# Reading the interface of a minibinder on an ankyrin repeat protein

The surface covered by the binder runs across several short helices and their connecting loops, with aromatic and aliphatic side chains bordered by glutamates. It belongs to an ankyrin repeat protein from *Phytophthora parasitica*, and a 92-residue minibinder lies against it using two helices and a leading loop. All structures and binding effects here are computed, not measured, and may be mistaken.

Target: MGEAAEIGHPKVVQWLFTNRNEGCTPSAISYAAGFNHFEVVLFLHSQCHTDCMEEAALLTEENDYPEMRTWILEHYPALRDIVMEY

Starting binder: HHHHKRGLTEESLQRLFDFASEQFYLLLGLLKKYKKEGASKEDIKDVERAIKQVIKNMKKLAKIAKRRGYPKAEKYFEKRAKKSEKLFKKAQ

Modelled complex:
């Protein structure tokens, strides 16, 4: 889960997500996106039908990950109206 | 005078923290297994880096709880992050 910024143990992190019934949960996707684990986000996006990306978008804003936030809004454009705050 | 809060709710932060806590204990167990089995120093360091990142994320969730005005969640997250640090130091 620290794959993008760290040369960690990417197979350990991937294994945790693929060998668990909970890999495609809103919490898993929100956590991965919100803490900038881009390869995990790409994996979950490809493997799961996700319809709970509002929390992920909010967390990327809180943690100041603009590239991840942009990716989310490009792939889930309906969120732009929901998560814009002023 | 009441402000309409937008953003992460206390319930959302709790769910995210529970997920982080689950990852911490899984990784801590893996670290202990690797040390017992004599895994390579590289593999052990990779697991330690992953644990450090999870603890950092727990602390970030506590900071978010503070910014959003959720002091009960903030205190709980801080206490659990400190416990996680102690457990990690003991397992190293």
């Amino acid at each position: 889960m620290g794959e993008a910024a760290e040369i960690g143990h990417p197979k350990v992190v991937q294994w945790l997500f693929t060998n668990r019934n909970e890999g495609c949960t809103p919490s898993a996707i929100s956590y991965a996106a919100g803490f900038n684990h881009f390869e995990v986000v790409l994996f979950l996006h490809s493997q799961c039908h996700t319809d709970c990306m509002e929390e992920a978008a909010l967390l990327t804003e809180e943690n100041d990950y603009p590239e991840m936030r942009t990716w989310i809004l490009e792939h889930y454009p309906a969120l732009r109206d929901i998560v814009m705050e002023y | 005078h009441h402000h309409h809060k937008r953003g992460l709710t206390e319930e959302s932060l709790q769910r995210l923290f529970d997920f982080a806590s689950e990852q911490f204990y899984l990784l801590l167990g893996l670290l202990k297994k690797y040390k017992k089995e004599g895994a390579s120093k590289e593999d052990i360091k990779d697991v330690e880096r992953a644990i450090k990142q999870v603890i950092k994320n727990m602390k970030k969730l506590a900071k978010i709880a503070k910014r959003r005005g959720y002091p009960k969640a903030e205190k709980y997250f801080e206490k659990r992050a400190k416990k996680s640090e102690k457990l990690f130091k003991k397992a190293q």

Each variant is made from the best design so far and compared with it. Edits always refer to the binder.

## The first helix and the rim around target H9

What happens with F19L, in the first helix? The variant underperforms badly in silico, with no reliable bound structure. F19 nestles against target F17, S27, A28 and Y31, and leucine probably cannot fill the space of that broad, flat ring.

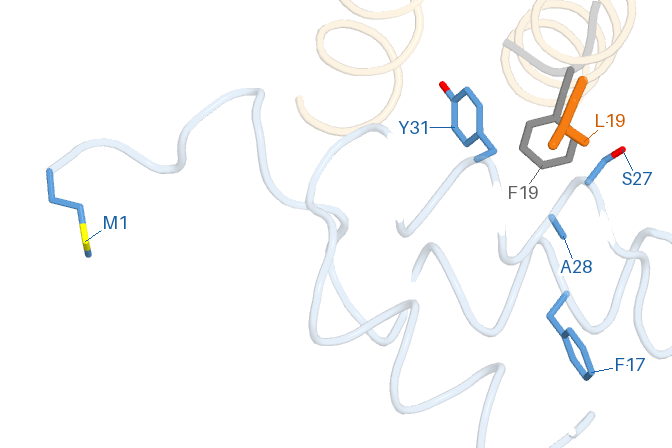
F19L beside target F17, S27, A28 and Y31, with the old side chain gray, the new one orange and target residues blue. Here and below, any dashes link polar atoms that lie close in one sampled model; the text counts only contacts that most of the models share.

How does R49L fare in the second helix? Predicted binding is essentially unchanged. Arginine only grazes target E6, whereas leucine rests on target H9, and binder A50 picks up target V12. The extra contact brings no benefit, so the edit is dropped.

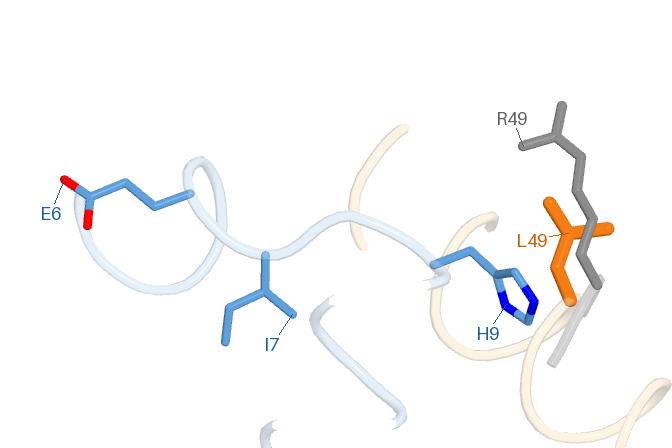
R49L with target E6, I7 and H9.

And D46S, a turn earlier? It performs on a par with the starting design in silico. Serine lies against target H9 as aspartate does, and binder Y34 gains target A4. The charge at position 46 seems dispensable, but the starting design stays.

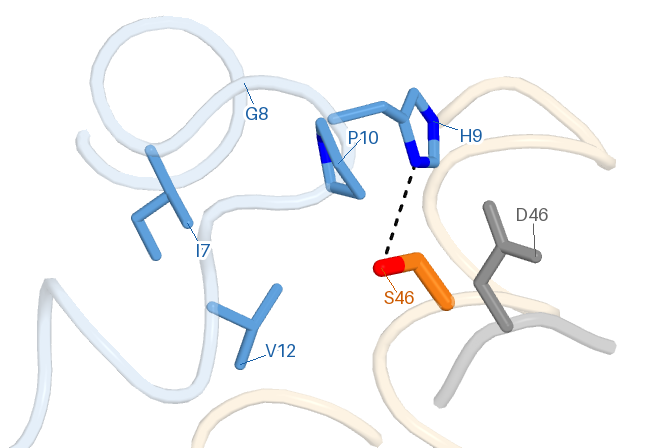
D46S near target G8, H9 and P10.

What comes of L8F+F19Y+D46N, spanning the loop and both helices? Binding is predicted to weaken sharply, and the complex cannot be modelled with confidence. Phenylalanine may crowd the place of L8 on target E55, L58 and L59, or tyrosine's hydroxyl may not fit where F19 sits. Asparagine also alters the residue facing target H9, so no single edit can be blamed.

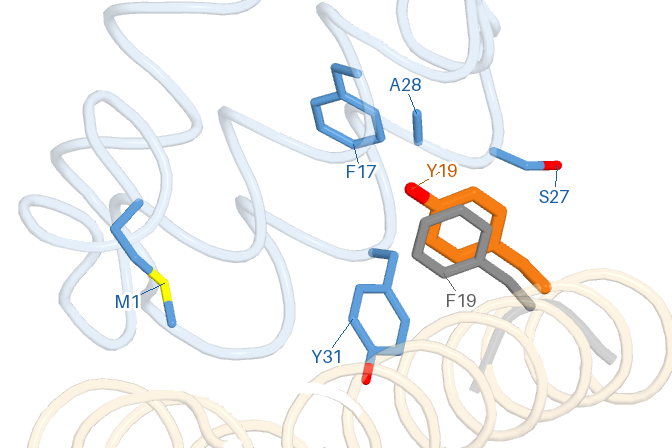
F19Y among target F17, S27, A28 and Y31.

What does Q53E do in the middle of the second helix? It outperforms the starting design in silico and becomes the best design so far. Glutamine brushes target E6 and H37, while glutamate brushes target V13 and H37. Binder A50 now meets target V12, and binder R67 hydrogen-bonds to the backbone of target E62. An acid may suit the neighbouring histidine, though such light contacts explain little.

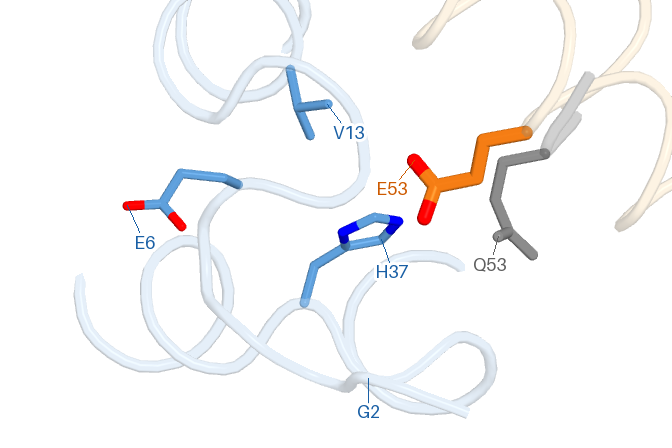
Q53E with target E6, V13 and H37.

## The leading loop and the faces of both helices

Does L8I, in the loop, make a difference? Hardly any is predicted, and leucine stays. Isoleucine keeps target L58 and L59 while trading target E55 for E62. Either aliphatic shape appears able to cover these leucines.

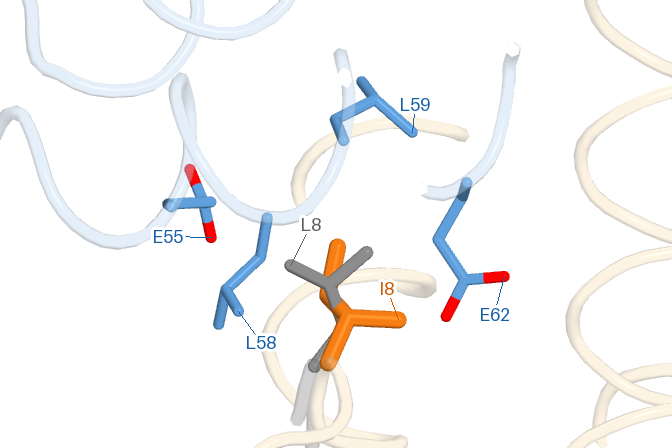
L8I against target E55, L58, L59 and E62.

Where does L16A+L27D+E53S, across both helices, lead? To a large predicted weakening of binding. Binder L16 fills the space by target S30, Y31 and L59, which alanine scarcely reaches. Aspartate gives up L27's contact with the target's own L16 and brings a charge near target V12, while serine only skims target H37. Binder F19 also loses target F17, and the contacts gained by A50 and R67 disappear. Lost nonpolar packing is a plausible cause, but the edits cannot be separated.

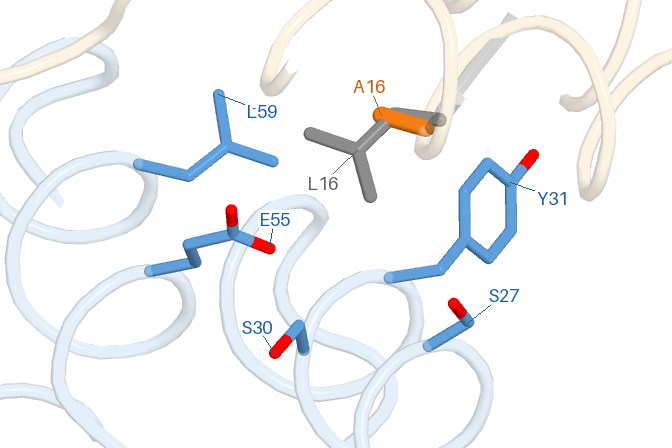
L16A facing target S30, Y31 and L59.

What about R67E, far along the second helix? This variant underperforms in silico. Arginine forms a salt bridge with target E62 and a hydrogen bond to its backbone, whereas glutamate sets one negative charge beside another. Repulsion is the likely cost. Binder L16 also slips off target L59, although binder E53 settles onto target H37.

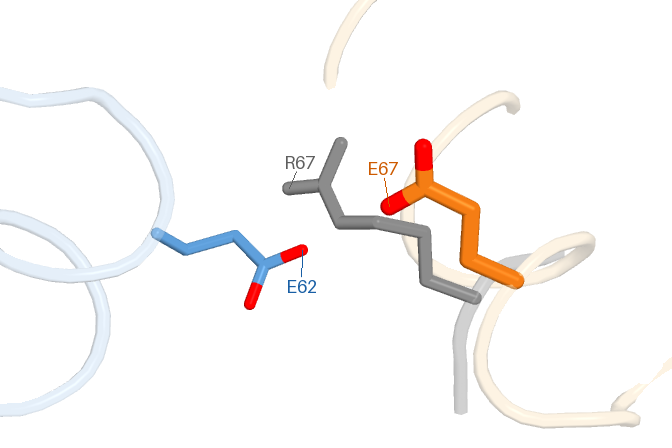
R67E next to target E62.

How does another charge reversal, E53R, turn out? It is predicted to weaken binding. Arginine leans on target H37 more fully than glutamate does, yet more contact need not mean better chemistry. Taken with Q53E, this suggests that the site prefers negative charge.

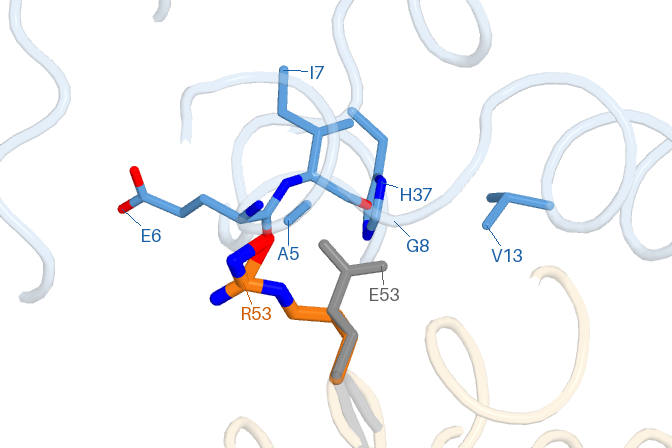
E53R with target E6, V13 and H37.

What follows from K5Y in the loop? The variant underperforms the best design so far in silico. Lysine holds no lasting contact, while tyrosine lies on target L58 and binder V47 gains target V12. These additions do not explain the decline, though losing a positive charge near an acidic surface might.

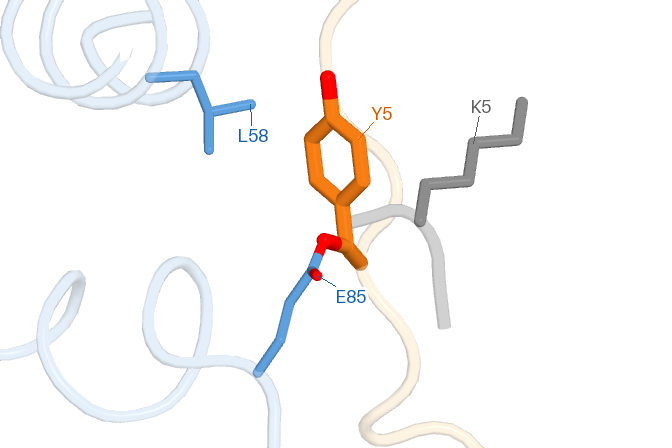
K5Y near target L58 and E85.

## Around target Y31 and F35

What is the effect of A20L in the first helix? Predicted binding weakens drastically, and no dependable pose emerges. Alanine sits directly against target Y31. Its methyl group probably uses all the available room, so leucine would push the helix away.

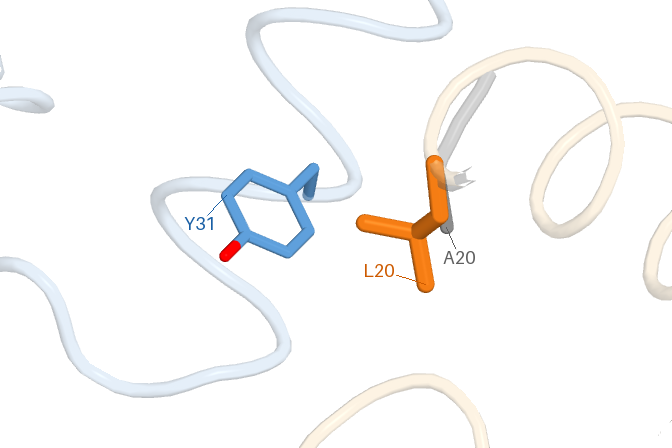
A20L beside target Y31.

How does E22M+A50K+E53K, in both helices, perform? It underperforms by a wide margin in silico, without a credible bound arrangement. Methionine cannot keep binder E22's salt bridge to target R20, though it removes a like charge near the target's own E22. One lysine replaces the small A50 against target V12, and the other reverses the charge near target H37. Any of these could contribute.

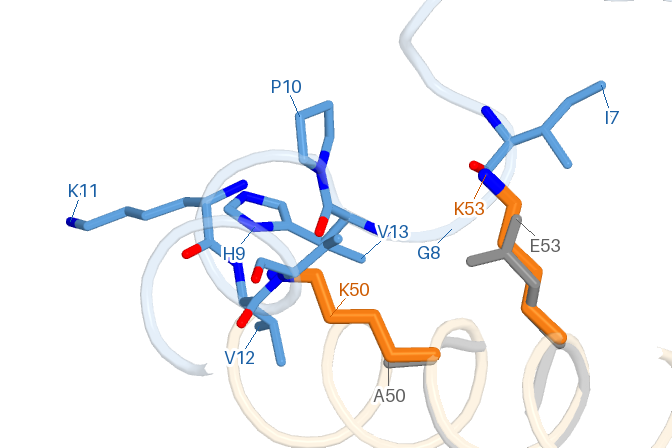
E53K and A50K near target H9, V12 and V13, with the variant laid onto the earlier design's pose.

What does N57D bring to the second helix? Weaker binding is predicted. Aspartate keeps asparagine's hydrogen bond to target Y31 and its packing on target Y31 and F35, and even adds a hydrogen bond to target H37. Binder R67 loses its backbone bond. Partly burying a charge between aromatic rings may cost more than the new bond repays.

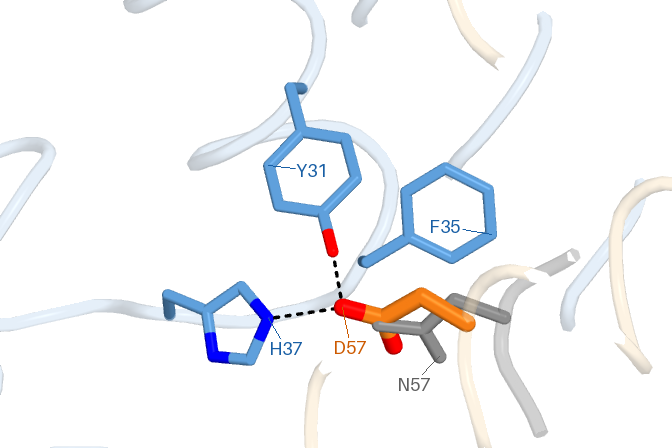
N57D with target Y31, F35 and H37.

And I64A, two turns further on? The variant underperforms heavily in silico. Isoleucine presses against target E62, whose side chain has a nonpolar stem, and alanine hardly reaches it. The hydrogen bonds from binder S12 to target E55 and from binder R67 to the target backbone also go. I64 may therefore brace a wider stretch of the interface.

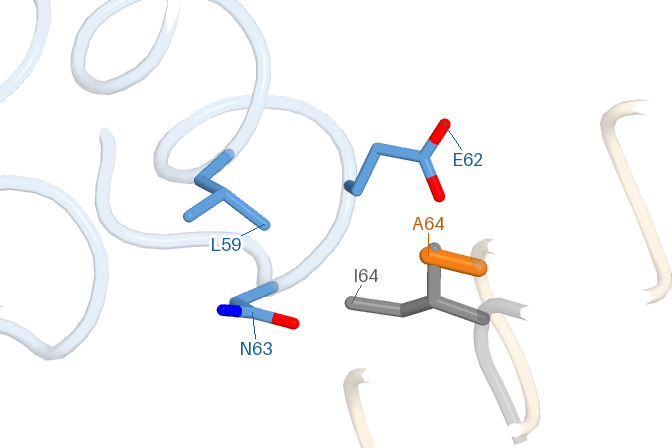
I64A near target L59, E62 and N63.

How does K60N, between those positions, compare? It is predicted to strengthen binding and is carried forward alongside Q53E. Asparagine stays on target F35 but hydrogen-bonds to target N63, where lysine bonds to target Y65. A short, neutral amide may fit this spot better. Binder R67 loses its backbone bond here too, so that bond appears expendable.

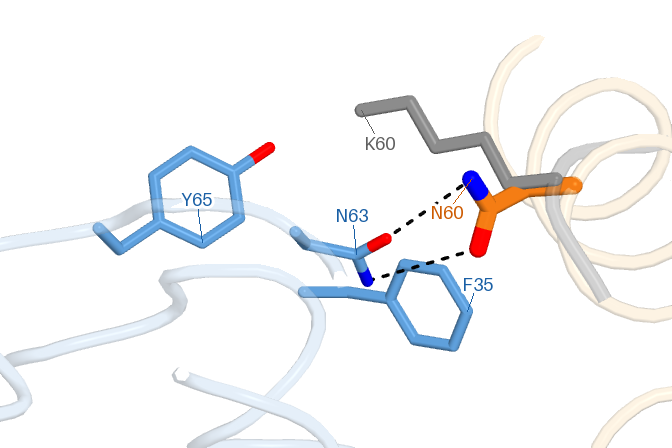
K60N with target F35, N63 and Y65.

## The margins of the interface

What does K5N do in the loop? It underperforms the best design so far in silico. Neither lysine nor asparagine holds a stable contact, and the only loss is binder D46 leaving target G8, which explains little. As with K5Y, removing the positive charge may be what matters.

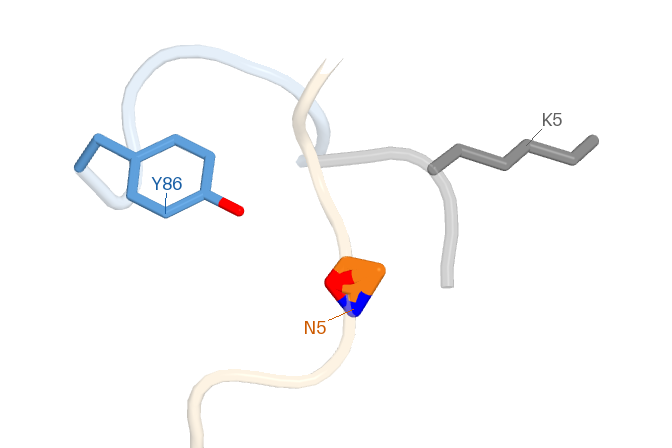
K5N near target Y86, with the old binder laid onto the new pose.

What results from L27A+R49S+V54T, across both helices? The variant outperforms the best design so far in silico and replaces it. Alanine still rests on target L16, as leucine does. Serine gives up the contact that R49 by now makes with target H9, and threonine, like valine, only grazes target Y31. Elsewhere, binder K5 forms a salt bridge with target E61, and binder L16 gains target E55. Smaller side chains may let the binder settle differently, but no edit can be credited alone.

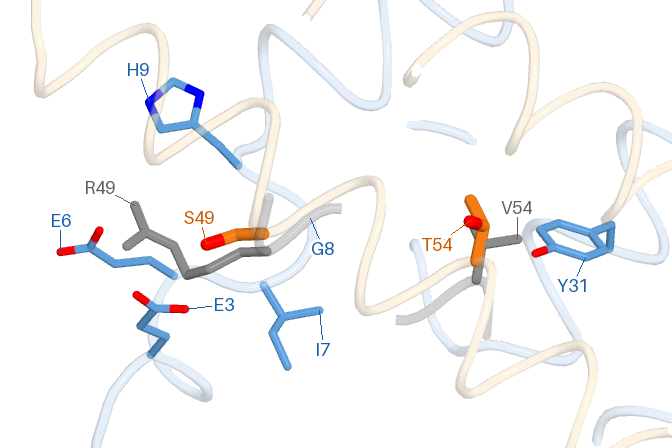
R49S and V54T with target E6, H9 and Y31.

## What this surface asks of a binder

The best design overall carries L27A+R49S+Q53E+V54T+K60N. It outperforms the starting design by a large margin in silico, and its interface is modelled with confidence.

Final binder: HHHHKRGLTEESLQRLFDFASEQFYLALGLLKKYKKEGASKEDIKDVESAIKETIKNMKNLAKIAKRRGYPKAEKYFEKRAKKSEKLFKKAQ

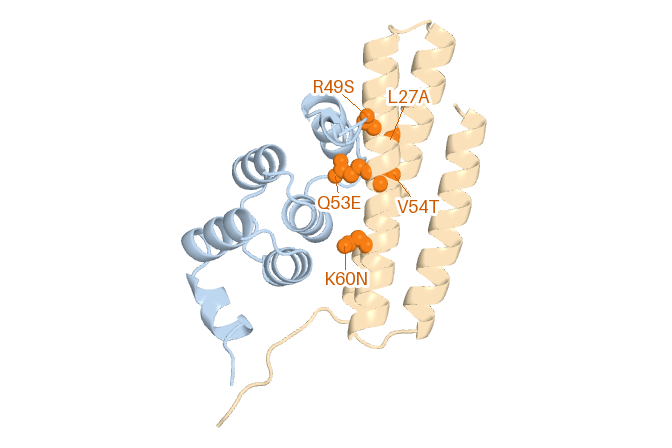
The whole final complex, with the target pale blue, the binder pale orange and the side chains that differ from the start as orange spheres.

The predictions favor a closely fitted core around target Y31: phenylalanine at binder position 19, a small alanine at 20, a neutral amide at 57 and, on less direct evidence, leucine at 16. Leucine or isoleucine at binder position 8 covers target L58 and L59, and isoleucine at 64 supplies bulk against target E62.

Around that core, they favor matched polar partners. Binder K5 and R67 pair with target E61 and E62, while the untested R6, R15 and R68 also meet target glutamates. Binder E53 ends up hydrogen-bonded to target H37, and binder N60 to target N63. Positions 46 and 49 look tolerant, and alanine suffices at 27 in the combination tried.

The changes to avoid, by these predictions, are shrinking binder residues 19 or 64, enlarging 20, placing an acid at 57 or 67, making 53 positive and removing the lysine at 5. An added contact is not enough on this surface unless its size and charge suit the spot.